# Nanobody replacements against a Macrococcus helix-turn-helix transcriptional regulator

Target, a helix-turn-helix transcriptional regulator from Macrococcus: MIKTNGSELKILLLKKGMNYTNLSKNVNVGSSYLSLIANNRRSPSKKLALRIAEFLEVPVEKIFEIE

Starting nanobody: EVQLQASGGGLVQAGGSLRLSCAASGRGFDTYGMAWFRQAPGKEREFVTAITAILRKTSYTDSVKGRFTISRDNAKNTVYLEMNSLKPEDTAVYYCATEEYGVLSYLRRAESLSYWGQGTQVTVSS

Computed backbone of the complex, before any changes:
């Protein structure tokens, strides 16, 4: 189960001039699914978490808790 | 545990080309980023290039940009380094290294990488 630091994700997106719609297009997932992930209503897969971290160019653990 | 085997090195004339391969054993290689480092005699190991696992983002040290290309084939658990327009200063032992969940900032730093191959010698004669 992967938990998301939604506050940190929002801060990173604001710093990059992006919103969830922009992120969803760049990581190829629905924007409503990203919102569920950000609020910990859904757990992302390891591959999706890594895809988001790669796109945002931050270490995975800055946004996600993987165990 | 991940084991890496680098191969494809050899002796080549300046201006020539070589293709290095780094084959990985182990499950889940599709979440591992991969980097190439090189070490010339008497010098510190230096970053050459890296490729991320999912988005296949790449980074190259300035001296190889436009000459070297990194790519990956997850079906074969293998990363390739195509080296063109080789120069004598490219002479070194080339090492591949990997880290699970490695984004580019981690892959550029040797101390961030948990698994290393034995290396393959590249020698470029003038």
């Amino acid at each position: 189960m992967i938990k998301t630091n939604g506050s940190e994700l929002k801060i990173l997106l604001l710093k990059k001039g992006m919103n969830y719609t922009n992120l969803s297009k760049n990581v190829n997932v629905g924007s409503s699914y990203l919102s569920l992930i950000a609020n910990n209503r859904r757990s992302p897969s390891k591959k999706l978490a890594l895809r988001i971290a790669e796109f945002l160019e931050v270490p995975v653990e800055k946004i996600f808790e993987i165990e | 545990e991940v084991q890496l085997q680098a191969s494809g090195g050899g002796l080549v004339q300046a201006g020539g080309s070589l293709r290095l391969s780094c084959a990985a054993s182990g499950r889940g290689f599709d979440t591992y980023g991969m980097a190439w480092f090189r070490q010339a005699p008497g010098k510190e190991r230096e970053f050459v290039t890296a490729i991320t696992a999912i988005l296949r983002k790449t980074s190259y040290t300035d001296s190889v940009k436009g000459r070297f290309t990194i790519s990956r084939d997850n079906a074969k658990n293998t990363v390739y380094l195509e080296m063109n327009s080789l120069k004598p200063e490219d002479t070194a032992v080339y090492y591949c290294a990997t880290e699970e969940y490695g984004v580019l900032s981690y892959l550029r730093r040797a101390e961030s990488l948990s698994y290393w191959g034995q290396g393959t010698q590249v020698t470029v004669s003038s």

Every structure and outcome here came from computational prediction, and none was measured at the bench.

## CDR3 and CDR2 along target residues K46 to E61

Y106D in the binder's CDR3 was predicted to give a far worse binder than the starting design. The tyrosine had rested against target P59 and hydrogen bonded to target E61, whereas the aspartate variant could not be placed reliably. A negative charge near E61 may have been repulsive.

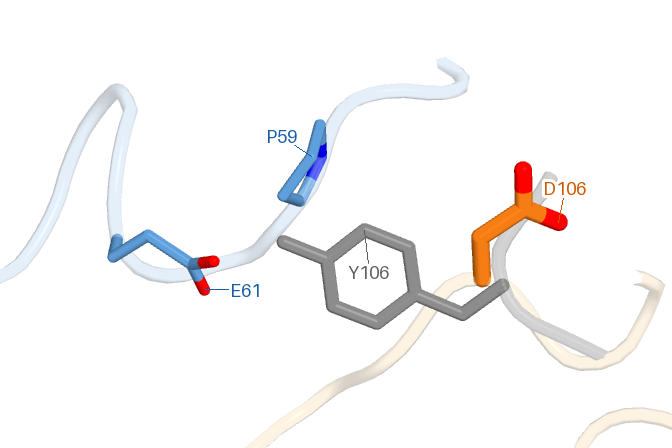
Y106D is shown with target P59 and E61, with the old side chain in gray, the new one in orange and target residues in blue. Throughout, dashed lines are the polar contacts of just the one model drawn; the discussion ignores those that don't recur across predictions.

When T52Y went into CDR2, predicted affinity fell sharply. The threonine had lain against target E54 and hydrogen bonded to it, and with tyrosine no dependable complex emerged. The ring was probably too large for a site suited to a short polar group.

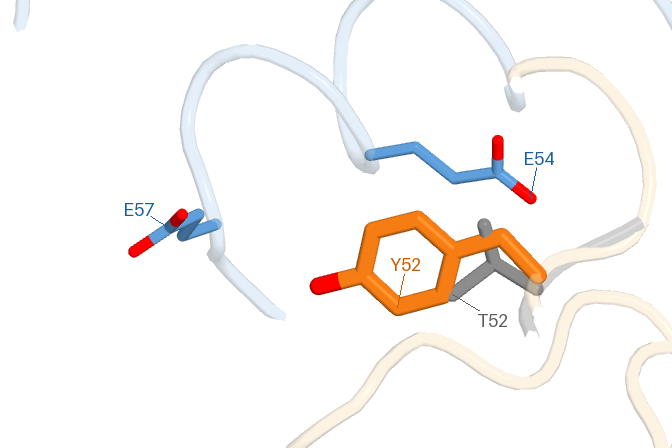
Binder T52Y is shown beside target E54 and E57.

The computed outcome of Y101H in CDR3 was a loss. The tyrosine had covered target K46, L50, V60 and I66, a largely hydrophobic patch. The histidine variant's placement was uncertain, but a smaller, more polar ring would plausibly suit that surface less well.

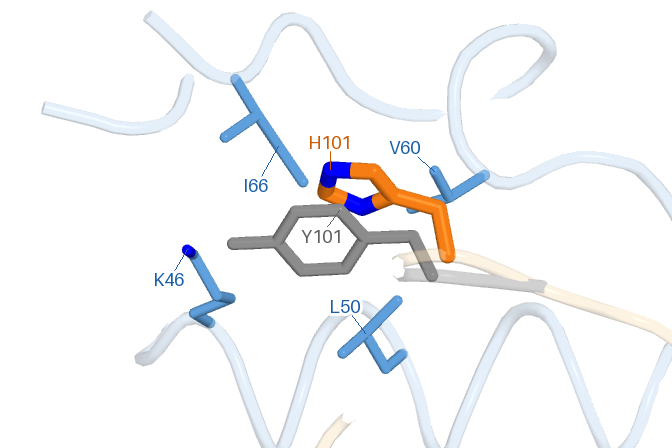
Binder Y101H is shown with target K46, L50, V60 and I66.

Modelled affinity after V103M in CDR3 was greatly reduced. The valine had nestled against target A53, E54 and V58, and the methionine variant had no convincing binding geometry. A long, flexible chain may have fitted poorly where a compact, branched one had sat.

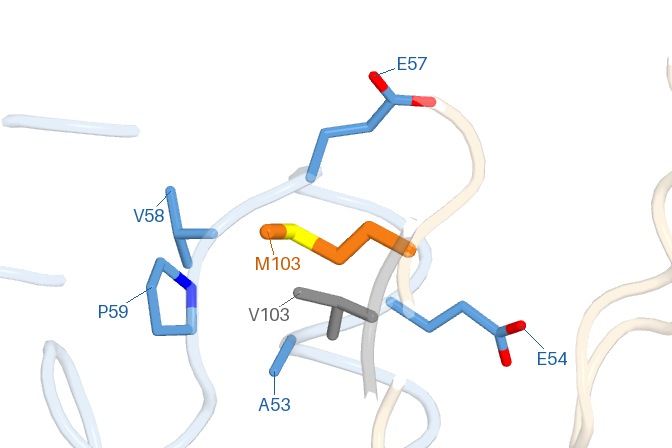
Binder V103M is shown with target A53, E54, E57, V58 and P59.

G102A in CDR3 gave a better predicted binder and replaced the starting sequence as the working design. Neither glycine nor alanine kept a consistent contact with the target, so contacts did not explain the gain. Alanine allows fewer backbone conformations and may have steadied the loop between binder Y101 and V103.

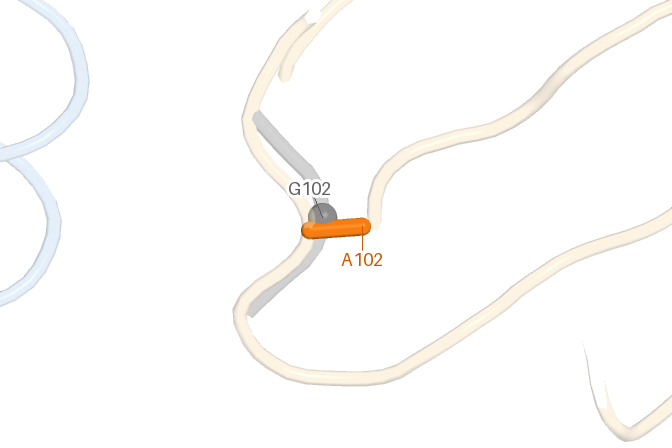
Binder G102A is shown with no target residue near enough to draw.

## Around target E54

With A53E in the binder's CDR2, expected affinity dropped far below that of the working design. The alanine had hydrogen bonded to target E54 through its backbone, and the variant could not be positioned with confidence. Glutamate has the same backbone groups, so the likely trouble was its added bulk or its charge beside another carboxylate.

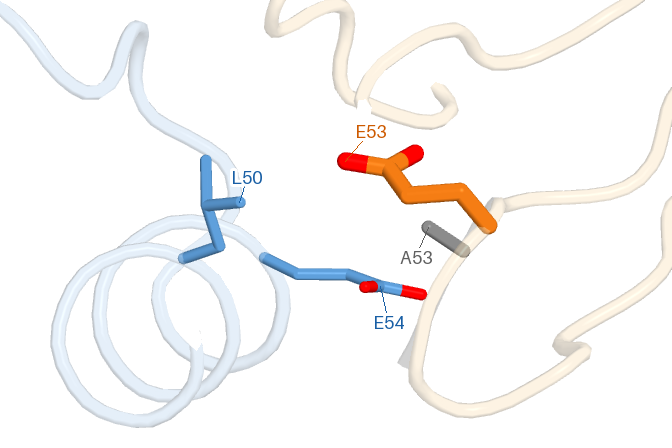
Binder A53E is shown with target L50 and E54.

For predicted engagement of the target, V103A was a large loss. No reliable arrangement replaced the one in which valine had met target A53, E54 and V58. Alanine probably filled too little space, which together with the methionine result suggested a narrow preference for size and shape.

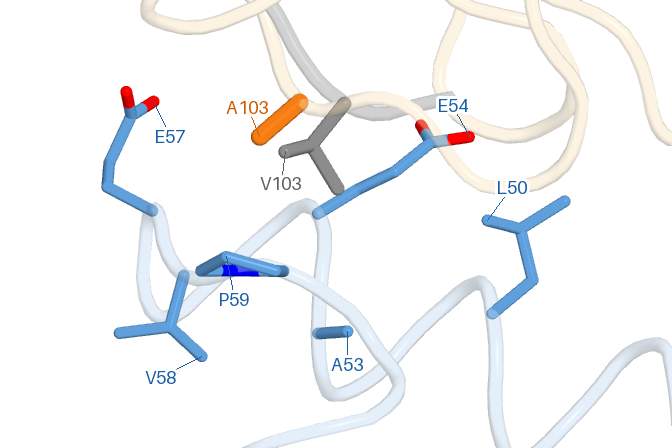
Binder V103A is shown with target L50, A53, E54, E57, V58 and P59.

Computed affinity after L55P in CDR2 was much lower. The leucine had pressed its side chain against target R51, E54 and F55 while its backbone hydrogen bonded to E54. The variant's binding mode was unresolved, but proline lacks an amide hydrogen and constrains the backbone, so it could have disrupted both roles.

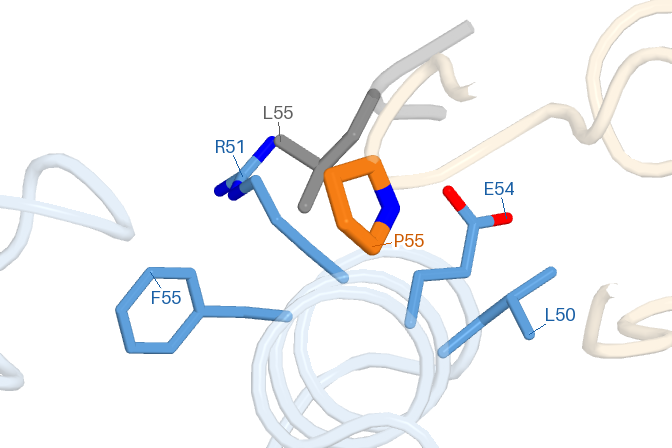
Binder L55P, overlaid on the earlier design's pose, is shown with target L50, R51, E54 and F55.

I54K, also in CDR2, was modelled as a far worse binder. The isoleucine had lain across target K47, L50, R51 and E54, with a backbone hydrogen bond to E54, and the lysine variant gave no trustworthy complex. It probably gave up hydrophobic packing while bringing positive charge close to target K47 and R51.

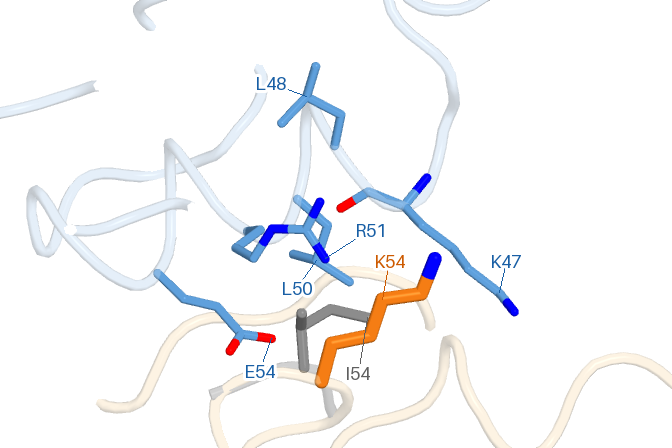
Binder I54K, overlaid on the earlier design's pose, is shown with target K47, L48, L50, R51 and E54.

## Around target K46, K47 and L50

When D30Q was put into CDR1, predicted affinity fell steeply. The aspartate had formed a salt bridge with target K47. Glutamine still touched that lysine and hydrogen bonded to it, but carried no charge, suggesting that a neutral hydrogen bond was a poor substitute for the ion pair.

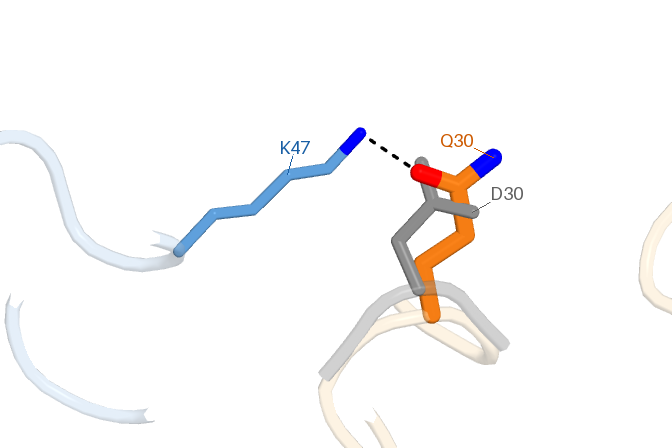
Binder D30Q is shown with target K47.

The modelled outcome of Y101S was a heavy loss. Where tyrosine had spanned target K46, L50, V60 and I66, serine only grazed L50 and V60. Binder D30 and I54 also lost their packing against target K47, as did binder V103 against target A53. A new salt bridge from binder E100 to target K46 apparently could not compensate for so much lost contact.

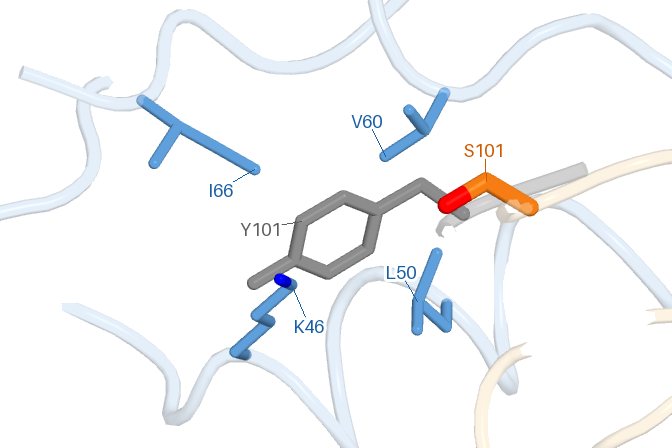
Binder Y101S is shown with target K46, L50, V60 and I66.

Expected affinity after T31R in CDR1 was sharply reduced. The threonine had leaned on target L50, and the arginine variant found no clear seat on the target. A long cationic side chain may have been both crowded and repelled near target K46 and K47.

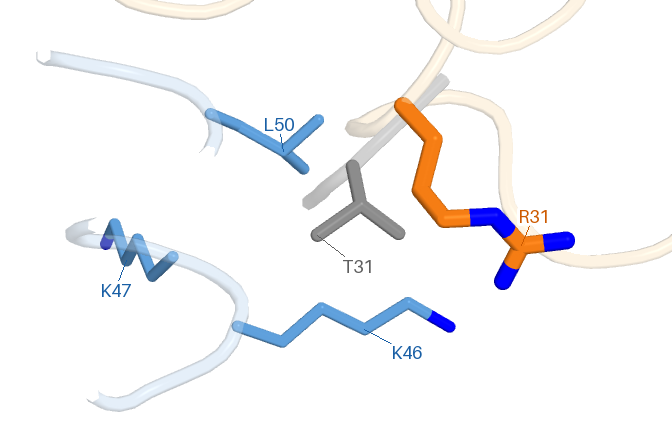
Binder T31R is shown with target K46, K47 and L50.

A53W in CDR2 was predicted to make a much poorer binder. The alanine's backbone had bonded to target E54, whereas with tryptophan the interface could not be modelled reliably. Since both an acidic and an aromatic replacement had fared badly here, lack of room was the simplest shared explanation.

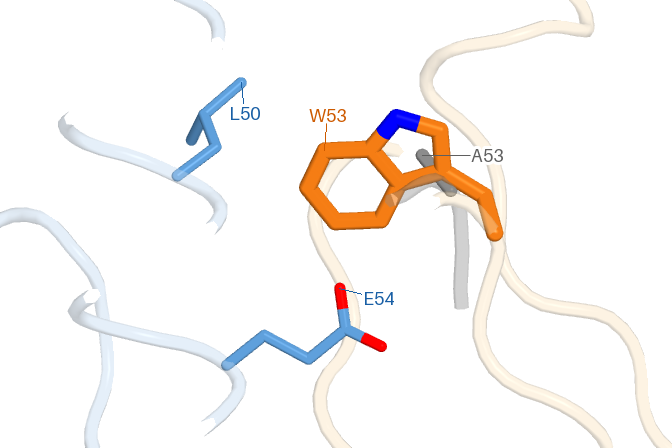
Binder A53W is shown with target L50 and E54.

## The CDR3 side chains

With V103I in the binder, predicted affinity roughly held, and the working design kept its valine. Isoleucine preserved the contacts with target A53, E54 and V58 and also reached P59, to no evident benefit. Unlike methionine and alanine, it shares valine's branching at the beta carbon, which may be why it was tolerated.

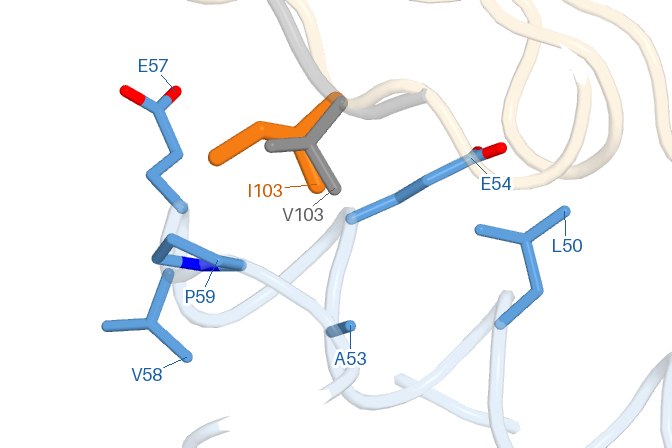
Binder V103I is shown with target L50, A53, E54, E57, V58 and P59.

The computed outcome of Y106K was an improvement, and it joined G102A in the working design. The tyrosine's contact with target P59 and hydrogen bond to target E61 disappeared, and lysine made no lasting contact, so direct interactions did not account for the gain. Longer-range attraction to the acidic area around E61 was one possibility, consistent with the large predicted loss for aspartate at this position.

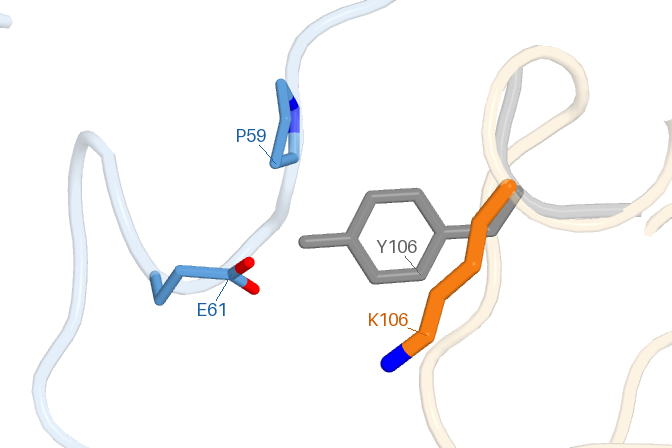
Binder Y106K is shown with target P59 and E61.

Predicted affinity after Y101L improved, and this replacement was also kept. Leucine retained contact with target L50 and I66 while giving up K46 and V60. Meanwhile binder T31 came against target K47, and binder E100 formed a salt bridge with target K46. That bridge had also appeared with serine, so it was unlikely to suffice alone. Leucine probably allowed it while keeping hydrophobic packing that serine and histidine supplied poorly.

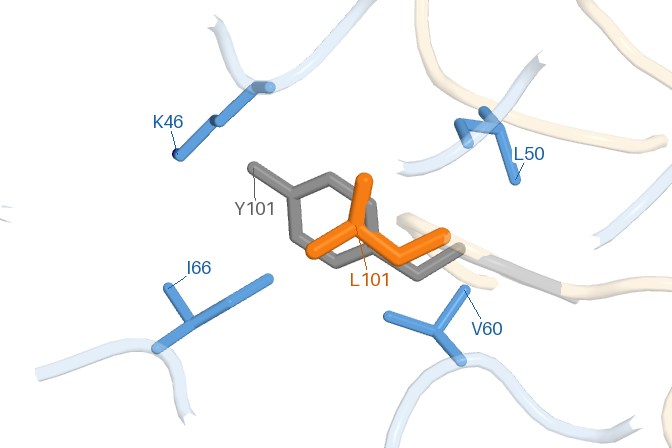
Binder Y101L is shown with target K46, L50, V60 and I66.

## The interface as a whole

The best design combined G102A, Y106K and Y101L. It was predicted to bind far better than the starting nanobody, and its interface was modelled with confidence.

Final nanobody: EVQLQASGGGLVQAGGSLRLSCAASGRGFDTYGMAWFRQAPGKEREFVTAITAILRKTSYTDSVKGRFTISRDNAKNTVYLEMNSLKPEDTAVYYCATEELAVLSKLRRAESLSYWGQGTQVTVSS

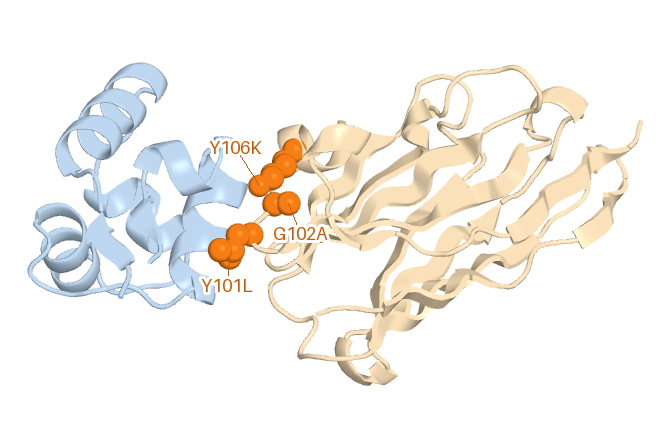
The whole final complex is shown with the target in pale blue, the binder in pale orange and side chains that differ from the start as orange spheres.

The predictions favored a binder that surrounded target E54 with CDR2, hydrogen bonding to it through T52 and the backbones of A53, I54 and L55. That meant small residues at binder positions 52 and 53, and hydrophobic ones at 54 and 55 lying along the target helix. Binder K57, which was never varied, bonded to the backbone of target E54 and F55 and paired with target E57. On the basic side, binder D30 and E100 paired with target K47 and K46 respectively, with a compact threonine at binder position 31.

In CDR3, the models preferred leucine at 101 against target L50 and I66, alanine over glycine at 102, valine or isoleucine at 103, and lysine at 106. They argued against bulky residues at binder positions 52 and 53, proline at 55, positive charge at 31 or 54, negative charge at 106, and removing the charge at 30. Small or polar replacements at 101, and either a shorter or a long unbranched side chain at 103, were likewise predicted to weaken binding.